Client: What is the target, and how does the starting design sit on it?

Consultant: The target is a bacterial Dabb family protein, possibly a single domain of it: MVEHIVMFKIKRNTPADKINSMTESLHGLKNKIPALIDMHAGVNFSHRNKGFDVMLVSRFRNKEDLKIYVDHPEHRKVIEETIQPIREDLIVGDLEY

The binder is a nanobody with this starting sequence: QVQLVESGGGLVQTGDSLRLSCAASGRTFNLYSVGWFRQAPGKERELVAAIDDLGTRTYYADFAKGRFTISRDNAKNMLYLRMSSLKPEDTAVYYCAANFGLAIALSEEWYKYWGQGTQVTVSS

Backbone model:
């Protein structure tokens, strides 16, 4: 199993509807990408989040399925249309278990 | 979905500087983190430097720190590696590589797209 975790820092003054569009589109990938076992995206409520206010956790069977997801046309569409326009920074954690 | 072509390699002397260039084709180069790898004869390929999609975060291998500078120009679809204070142990084939996903990857297995490589030879 692989957990793919991303924490996002969003550009200042980003409207809430743009953030909601991002998280809704990420959740929608569960129904579009067979390699994606599960997806949760939302508020990083930790007081130690260092400004990384939005995060996702996602699950894959293995590293190969994560690579298929990363390059999948639907994932690329979400990145290009909803994430890159509003994202200032990100950090990625990938855990195999 | 991206094609990469390296240039700027050659034969130089110890202590010289050299700039490698990587030209990317494809309208989505700005969605890739990219890196330079090198492979010396008889050695495994190793990461030299990497840069994220926006050009705001970089990584350097220990041997490259203070001597090499990675940069990118997304308007021109170009990636660069400026190498200074070159040593004979920097002799290798240098590869440009791209990983879709906006963060830097430190392992070559995440880089799906690769150039053909450019030879750098540093003489004593």
């Amino acid at each position: 199993m692989v957990e793919h975790i991303v924490m996002f820092k969003i550009k200042r003054n980003t409207p809430a509807d743009k953030i909601n569009s991002m998280t809704e589109s990420l959740h929608g990938l569960k129904n579009k990408i067979p390699a994606l076992i599960d997806m949760h995206a939302g508020v990083n409520f930790s007081h130690r989040n260092k400004g990384f206010d939005v995060m996702l956790v996602s699950r894959f069977r293995n590293k190969e399925d994560l690579k298929i997801y990363v390059d999948h046309p639907e994932h690329r569409k979400v990145i290009e249309e909803t994430i890159q326009p509003i994202r200032e920074d990100l950090i990625v954690g990938d855990l195999e278990y | 979905q991206v094609q990469l072509v390296e240039s700027g390699g050659g034969l130089v002397q110890t202590g010289d500087s050299l700039r490698l260039s990587c030209a990317a084709s494809g309208r989505t180069f700005n969605l890739y983190s990219v890196g330079w790898f090198r492979q010396a004869p008889g050695k495994e390929r190793e990461l030299v430097a990497a840069i994220d999609d926006l050009g705001t975060r970089t990584y350097y291998a220990d041997f490259a720190k203070g001597r090499f500078t990675i940069s990118r120009d997304n308007a021109k679809n170009m990636l660069y590696l400026r190498m200074s204070s070159l040593k004979p142990e920097d002799t290798a084939v240098y590869y440009c590589a791209a990983n879709f996903g906006l963060a830097i990857a430190l392992s070559e297995e995440w880089y799906k797209y690769w150039g053909q490589g450019t030879q750098v030879t540093v003489s004593s």

Every structure and binding outcome here is computed, with nothing measured. Numbering runs sequentially along each chain, without an antibody scheme.

The binder's CDR3 lies along the target's helices and reaches a neighbouring strand, with F100, L102, A103 and W110 making packing contacts. CDR1 meets target R76, E80 and Q84, while CDR2 forms salt bridges with target R87 and D89.

Client: What does D53S/L102Y do?

Consultant: Binder D53 hydrogen-bonds to target Q84 and pairs with R87, while binder L102 rests against target I79, R87 and L90. The variant is expected to reduce affinity sharply, so the starting design remains the running best. No reliable binding arrangement emerges. Serine gives up the charge and tyrosine may crowd the site, and either could be responsible.

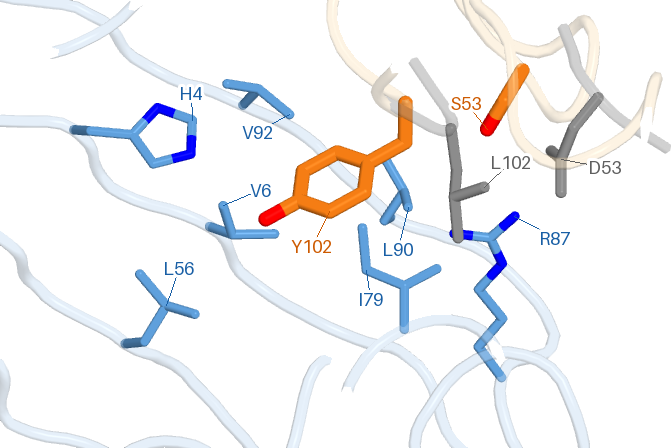
L102Y and D53S near target I79, R87 and L90, with old side chains gray, new ones orange and target residues blue. Here and below, any dashes link polar atoms that lie close in one sampled model; the text follows the consensus of the predictions, so the two can differ.

Client: How about N30Y/W110F?

Consultant: Binder N30 has a backbone hydrogen bond with target Q84, and W110 covers target L66 and K67. Here the expectation is reduced affinity, and neither substitution is kept. Y30 hydrogen-bonds to target E80 and leans on Q84, but F110 reaches only K67. The smaller ring's loss of hydrophobic contact with L66 may outweigh any gain.

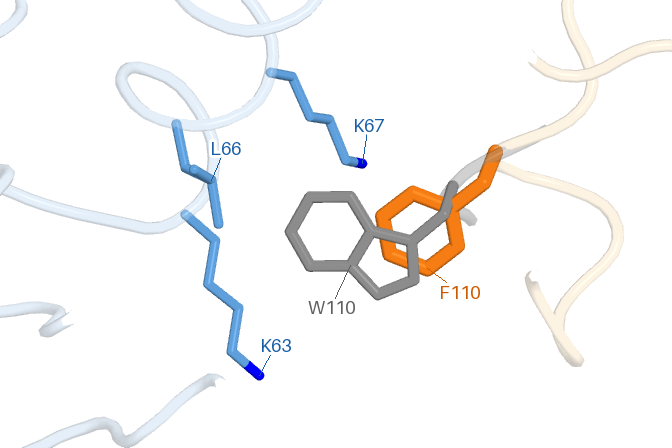
W110F beside target K63, L66 and K67.

Client: And N30Y/R57K?

Consultant: N30 again starts with its backbone bond to target Q84, and binder R57 both lies against target D89 and forms a salt bridge with it. This pair is expected to enhance affinity and becomes the running best. K57 preserves the bridge, Y30 engages target E80 and Q84, and binder L102 now touches Q84 too. Tyrosine's longer reach plausibly helps, though neither substitution appears alone. Its presence in both variants also points toward W110F as the earlier liability.

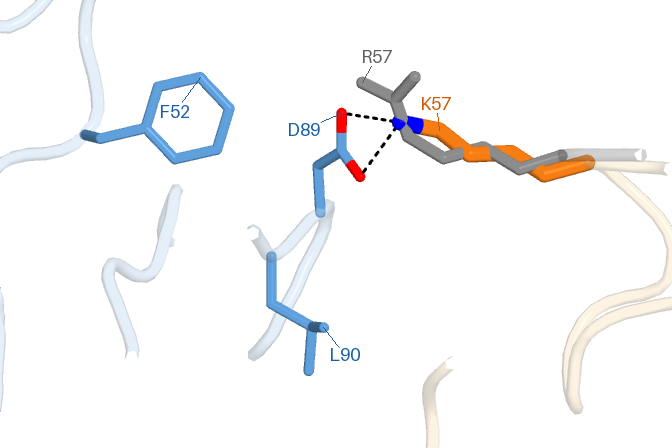
R57K with target F52, D89 and L90.

Client: What happens with F100Y/K112E?

Consultant: Binder F100 nestles among target V70, R76 and I79, and K112 makes a salt bridge with target D71. A large reduction in affinity is predicted, so the running best stands. The model cannot place this variant confidently. Glutamate would face a like charge at D71, and tyrosine's hydroxyl may fit poorly in a partly hydrophobic site.

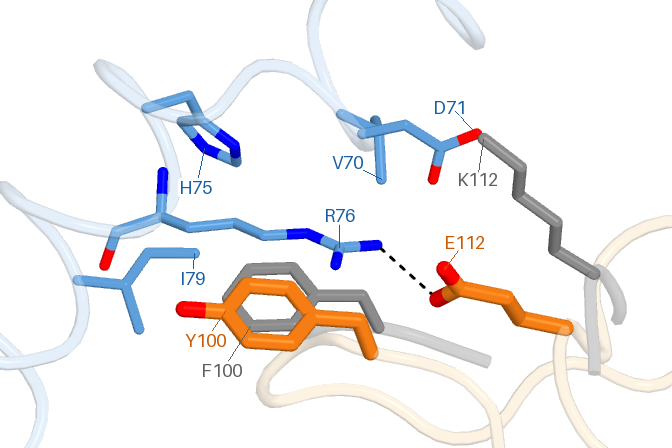
F100Y and K112E near target V70, D71, H75, R76 and I79.

Client: What about L102M/Y113N?

Consultant: In the running best, binder L102 touches target I79, Q84, R87 and L90, and Y113 hydrogen-bonds to target R76. Affinity is expected to fall, and the pair is dropped. M102 stays in place, trading target Q84 for I83. N113 has no lasting contact, and binder Q1 also loses its bond to R76. Weaker engagement of that arginine may be the cost, though methionine could contribute.

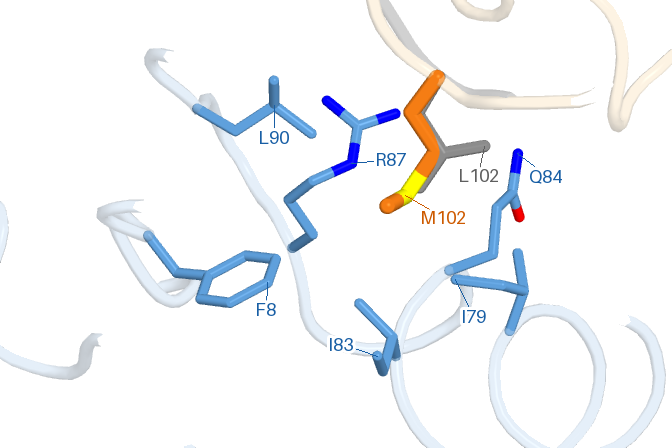
L102M among target I79, I83, Q84, R87 and L90.

Client: How does T28F/Y30D fare?

Consultant: Binder T28 only grazes target E80, while Y30 hydrogen-bonds to E80 and rests on Q84. The substitutions are expected to reduce affinity greatly and are not carried forward. F28 does settle against E80, but D30 makes only a backbone bond with Q84. Binder R27 loses a salt bridge to E80, and L102 its contact with Q84. An acid placed near the target's glutamate may unsettle this patch.

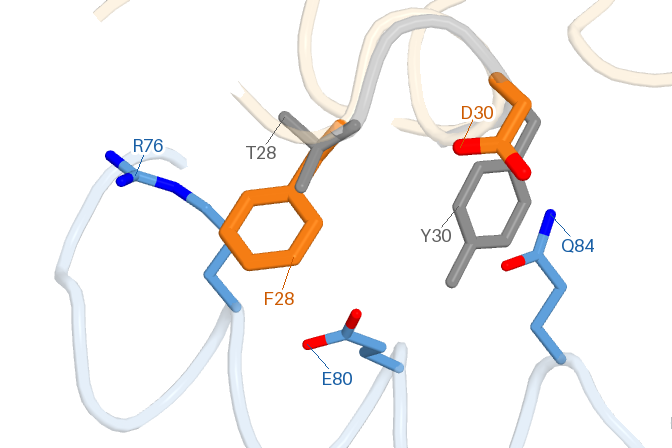
Y30D and T28F near target R76, E80 and Q84.

Client: What do the predictions say of L31F/Y113F?

Consultant: Binder L31 lies against target E80 and Q84, and Y113 has its hydrogen bond to target R76. They indicate a steep reduction in affinity, leaving the running best unchanged. With no dependable pose, the reasons are tentative: phenylalanine may be too bulky at 31, and at 113 it lacks the hydrogen-bonding hydroxyl.

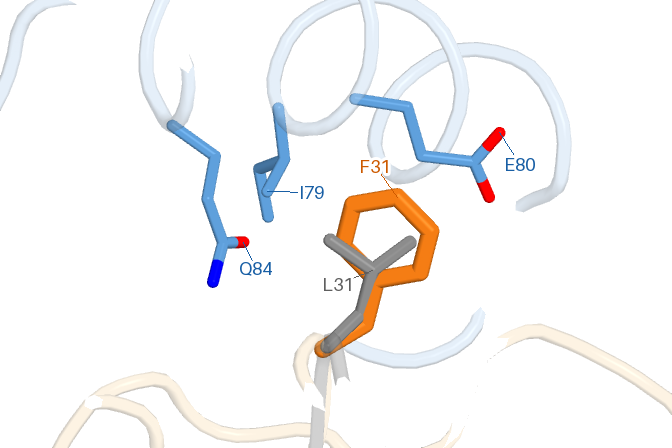
L31F beside target I79, E80 and Q84.

Client: And Y30F/L102A?

Consultant: Binder Y30 engages target E80 and Q84, while L102 spans target I79, Q84, R87 and L90. This variant is expected to reduce affinity and is set aside. F30 touches both of tyrosine's partners and makes a backbone bond with Q84, but has no hydrogen bond to E80. A102 reaches only L90. The missing hydroxyl and the underfilled site could each matter.

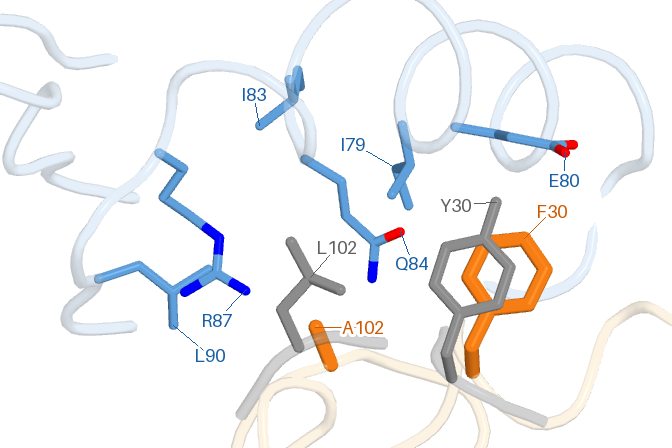
L102A and Y30F with target I79, E80, Q84, R87 and L90.

Client: What comes of Y32R/D53G?

Consultant: Binder Y32 hydrogen-bonds to target R76, and D53 pairs with target R87. Predicted affinity drops heavily, so neither is adopted. The complex is too uncertain to read contacts from. Arginine at 32 would bring a positive charge toward R76, while glycine removes the acid that complements R87, so both may worsen the charge match.

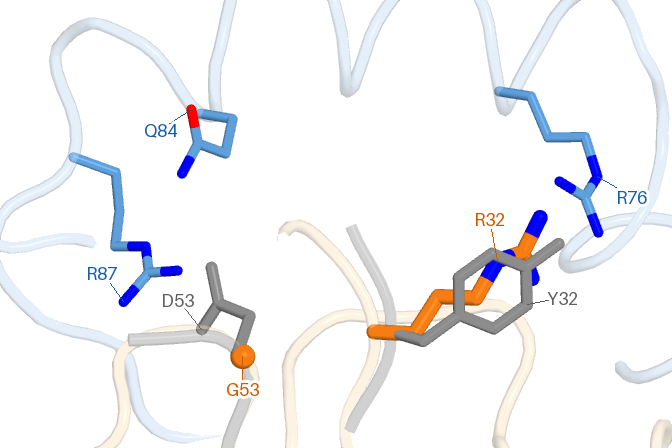
D53G and Y32R laid onto the earlier design's pose, near target R76, Q84 and R87.

Client: How about L31V/L102F?

Consultant: Both binder leucines touch target Q84, with L31 also on E80 and L102 also on I79, R87 and L90. Replacing them is expected to reduce affinity severely, and both leucines stay. No convincing pose is found. The side chains remain hydrophobic, so shape is the likelier problem: valine is shorter, and phenylalanine is larger and flat.

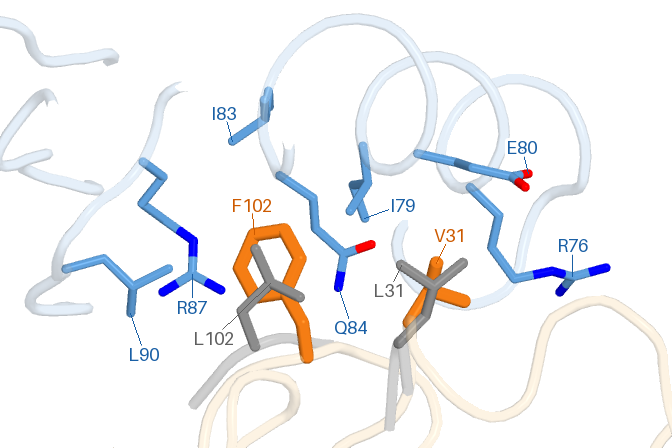
L102F and L31V near target I79, E80, Q84, R87 and L90.

Client: What does L54E/W110Y do?

Consultant: Binder L54 rests on target R87, and W110 on target L66 and K67. The expected result is greatly reduced affinity, and the running best holds. The binder's placement becomes unreliable. Glutamate might seem a good partner for R87, but target E88 is close and could repel it. Tyrosine may also cover less of the helix than tryptophan does.

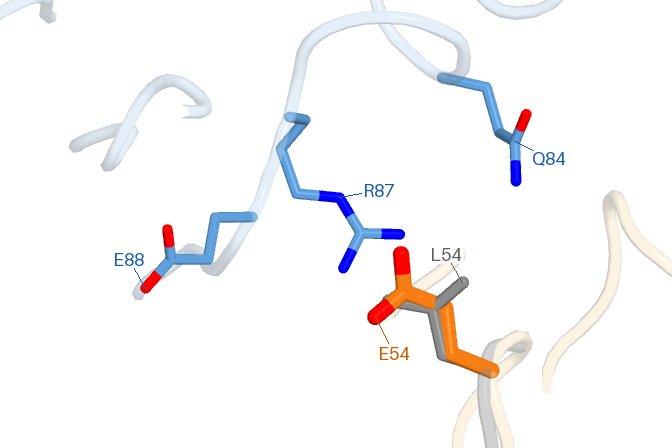
L54E laid onto the earlier design's pose, beside target Q84, R87 and E88.

Client: And L31I/E109D?

Consultant: Binder L31 contacts target E80 and Q84, while E109 lies along target K67 and forms a salt bridge with it. Together these are expected to reduce affinity by a wide margin, and they are discarded. I31 keeps only E80, and the shorter D109 hardly reaches K67. Binder Y30, L54 and F100 pick up contacts, but the pairing of R27 with target E80 is lost, as are the contacts of F100 with target I79 and L102 with target Q84. Small changes in branching and length seem able to shift the whole fit.

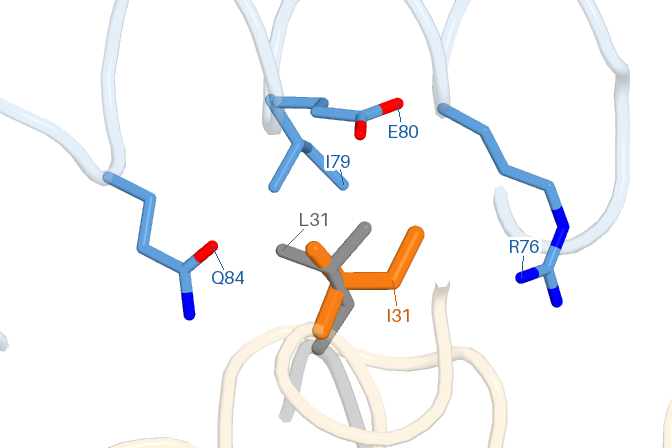
L31I near target R76, I79, E80 and Q84.

Client: What about L31K/A103W?

Consultant: Binder L31 sits on target E80 and Q84, and A103 brushes target L90 and V92. A major reduction in affinity is expected, so the pair goes no further. There is no trustworthy pose. Lysine could in principle pair with E80 but may forfeit leucine's packing, and tryptophan may not fit where alanine does.

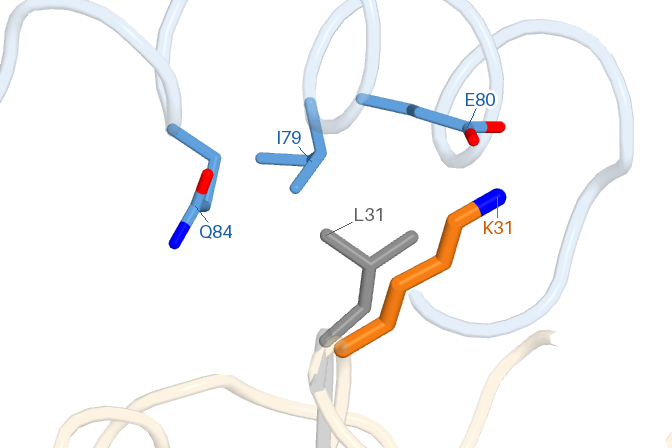
L31K laid onto the earlier design's pose, by target I79, E80 and Q84.

Client: How does L54R/N99L turn out?

Consultant: Binder L54 leans on target R87, while N99 has no consistent target contact. This variant is expected to enhance affinity and takes over as the running best. R54 still rests on R87 and adds hydrogen bonds to the target backbone at Q84, R87 and E88, which may offset the nearby positive charges of target K11 and R87. L99 makes no steady contact either, yet its CDR3 neighbours gain some: F100 with target H75, Y113 with target D71, and E109 through a backbone bond with target K67. Leucine may help shape the loop, so the credit cannot be divided.

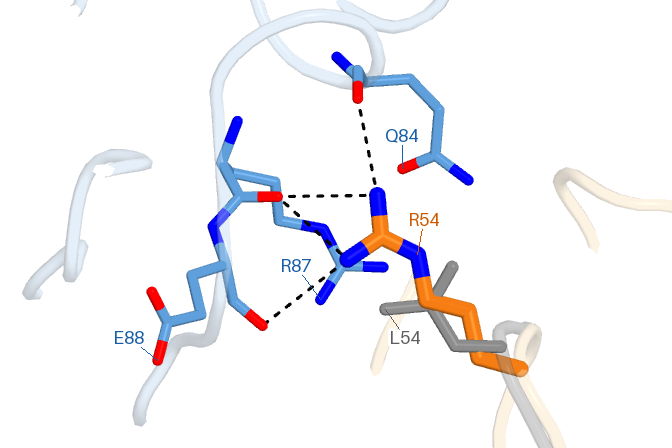
L54R with target Q84, R87 and E88.

Client: And R27Q/F100I?

Consultant: Binder R27 forms a salt bridge with target E80, and F100 now sits against target H75, R76 and I79. Affinity is predicted to be much reduced, and the running best is retained. Q27 makes no stable contact, and I100 touches target V70, D71 and R76, leaving H75 and I79. Binder L31 also loses target Q84, and Y32 its bond to R76. Losing both the charge and the ring may loosen CDR1's hold.

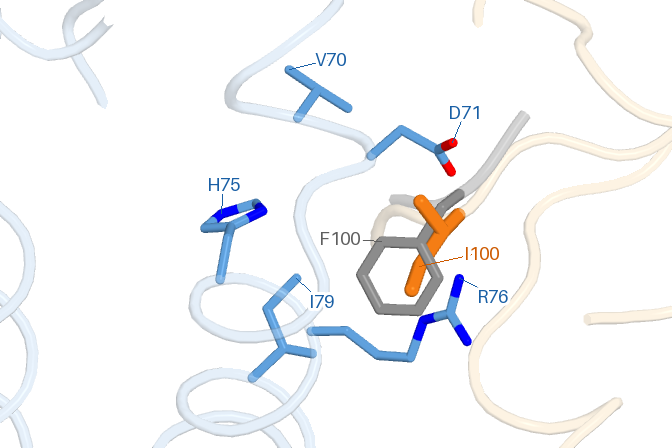
F100I among target V70, D71, H75, R76 and I79.

Client: What happens with R27T/L102S?

Consultant: Binder R27 pairs with target E80, and L102 fills the space by target I79, Q84, R87 and L90. These are expected to reduce affinity drastically, and neither is kept. No clear pose results. Threonine cannot make the salt bridge, and small, polar serine probably suits the hydrophobic site poorly.

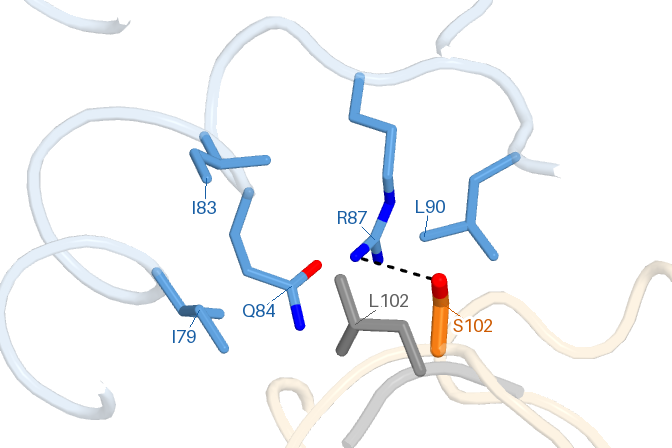
L102S near target I79, I83, Q84, R87 and L90.

Client: Which design is best overall?

Consultant: The one carrying N30Y/L54R/R57K/N99L, which has a confidently modelled interface and is expected to enhance affinity greatly over the start: QVQLVESGGGLVQTGDSLRLSCAASGRTFYLYSVGWFRQAPGKERELVAAIDDRGTKTYYADFAKGRFTISRDNAKNMLYLRMSSLKPEDTAVYYCAALFGLAIALSEEWYKYWGQGTQVTVSS

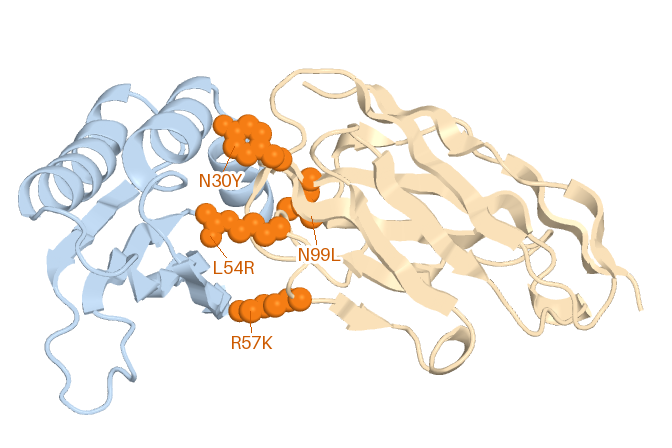
The whole final complex, with the target pale blue, the binder pale orange and side chains that differ from the start as orange spheres.

Client: So what does this target want from a binder?

Consultant: The predictions favor closely fitted packing surrounded by matched charges, though paired substitutions leave each position's share uncertain. For packing, they favor binder leucine at 31 against target E80 and Q84, leucine at 102 against I79 and L90, phenylalanine at 100 against H75, R76 and I79, and tryptophan at 110 over L66 and K67.

Around these, they favor positive binder residues at 27, 57 and 112, facing target E80, D89 and D71, with aspartate at 53 for target R87 and the longer glutamate at 109 for target K67. Binder tyrosines at 30, 32 and 113 supply hydrogen bonds. Arginine at 54, reaching the target backbone, is favored together with leucine at 99.

They disfavor resizing or reshaping the two contact leucines, shrinking the aromatic side chains, removing or shortening salt-bridge partners, and placing acids beside the target's own acidic residues.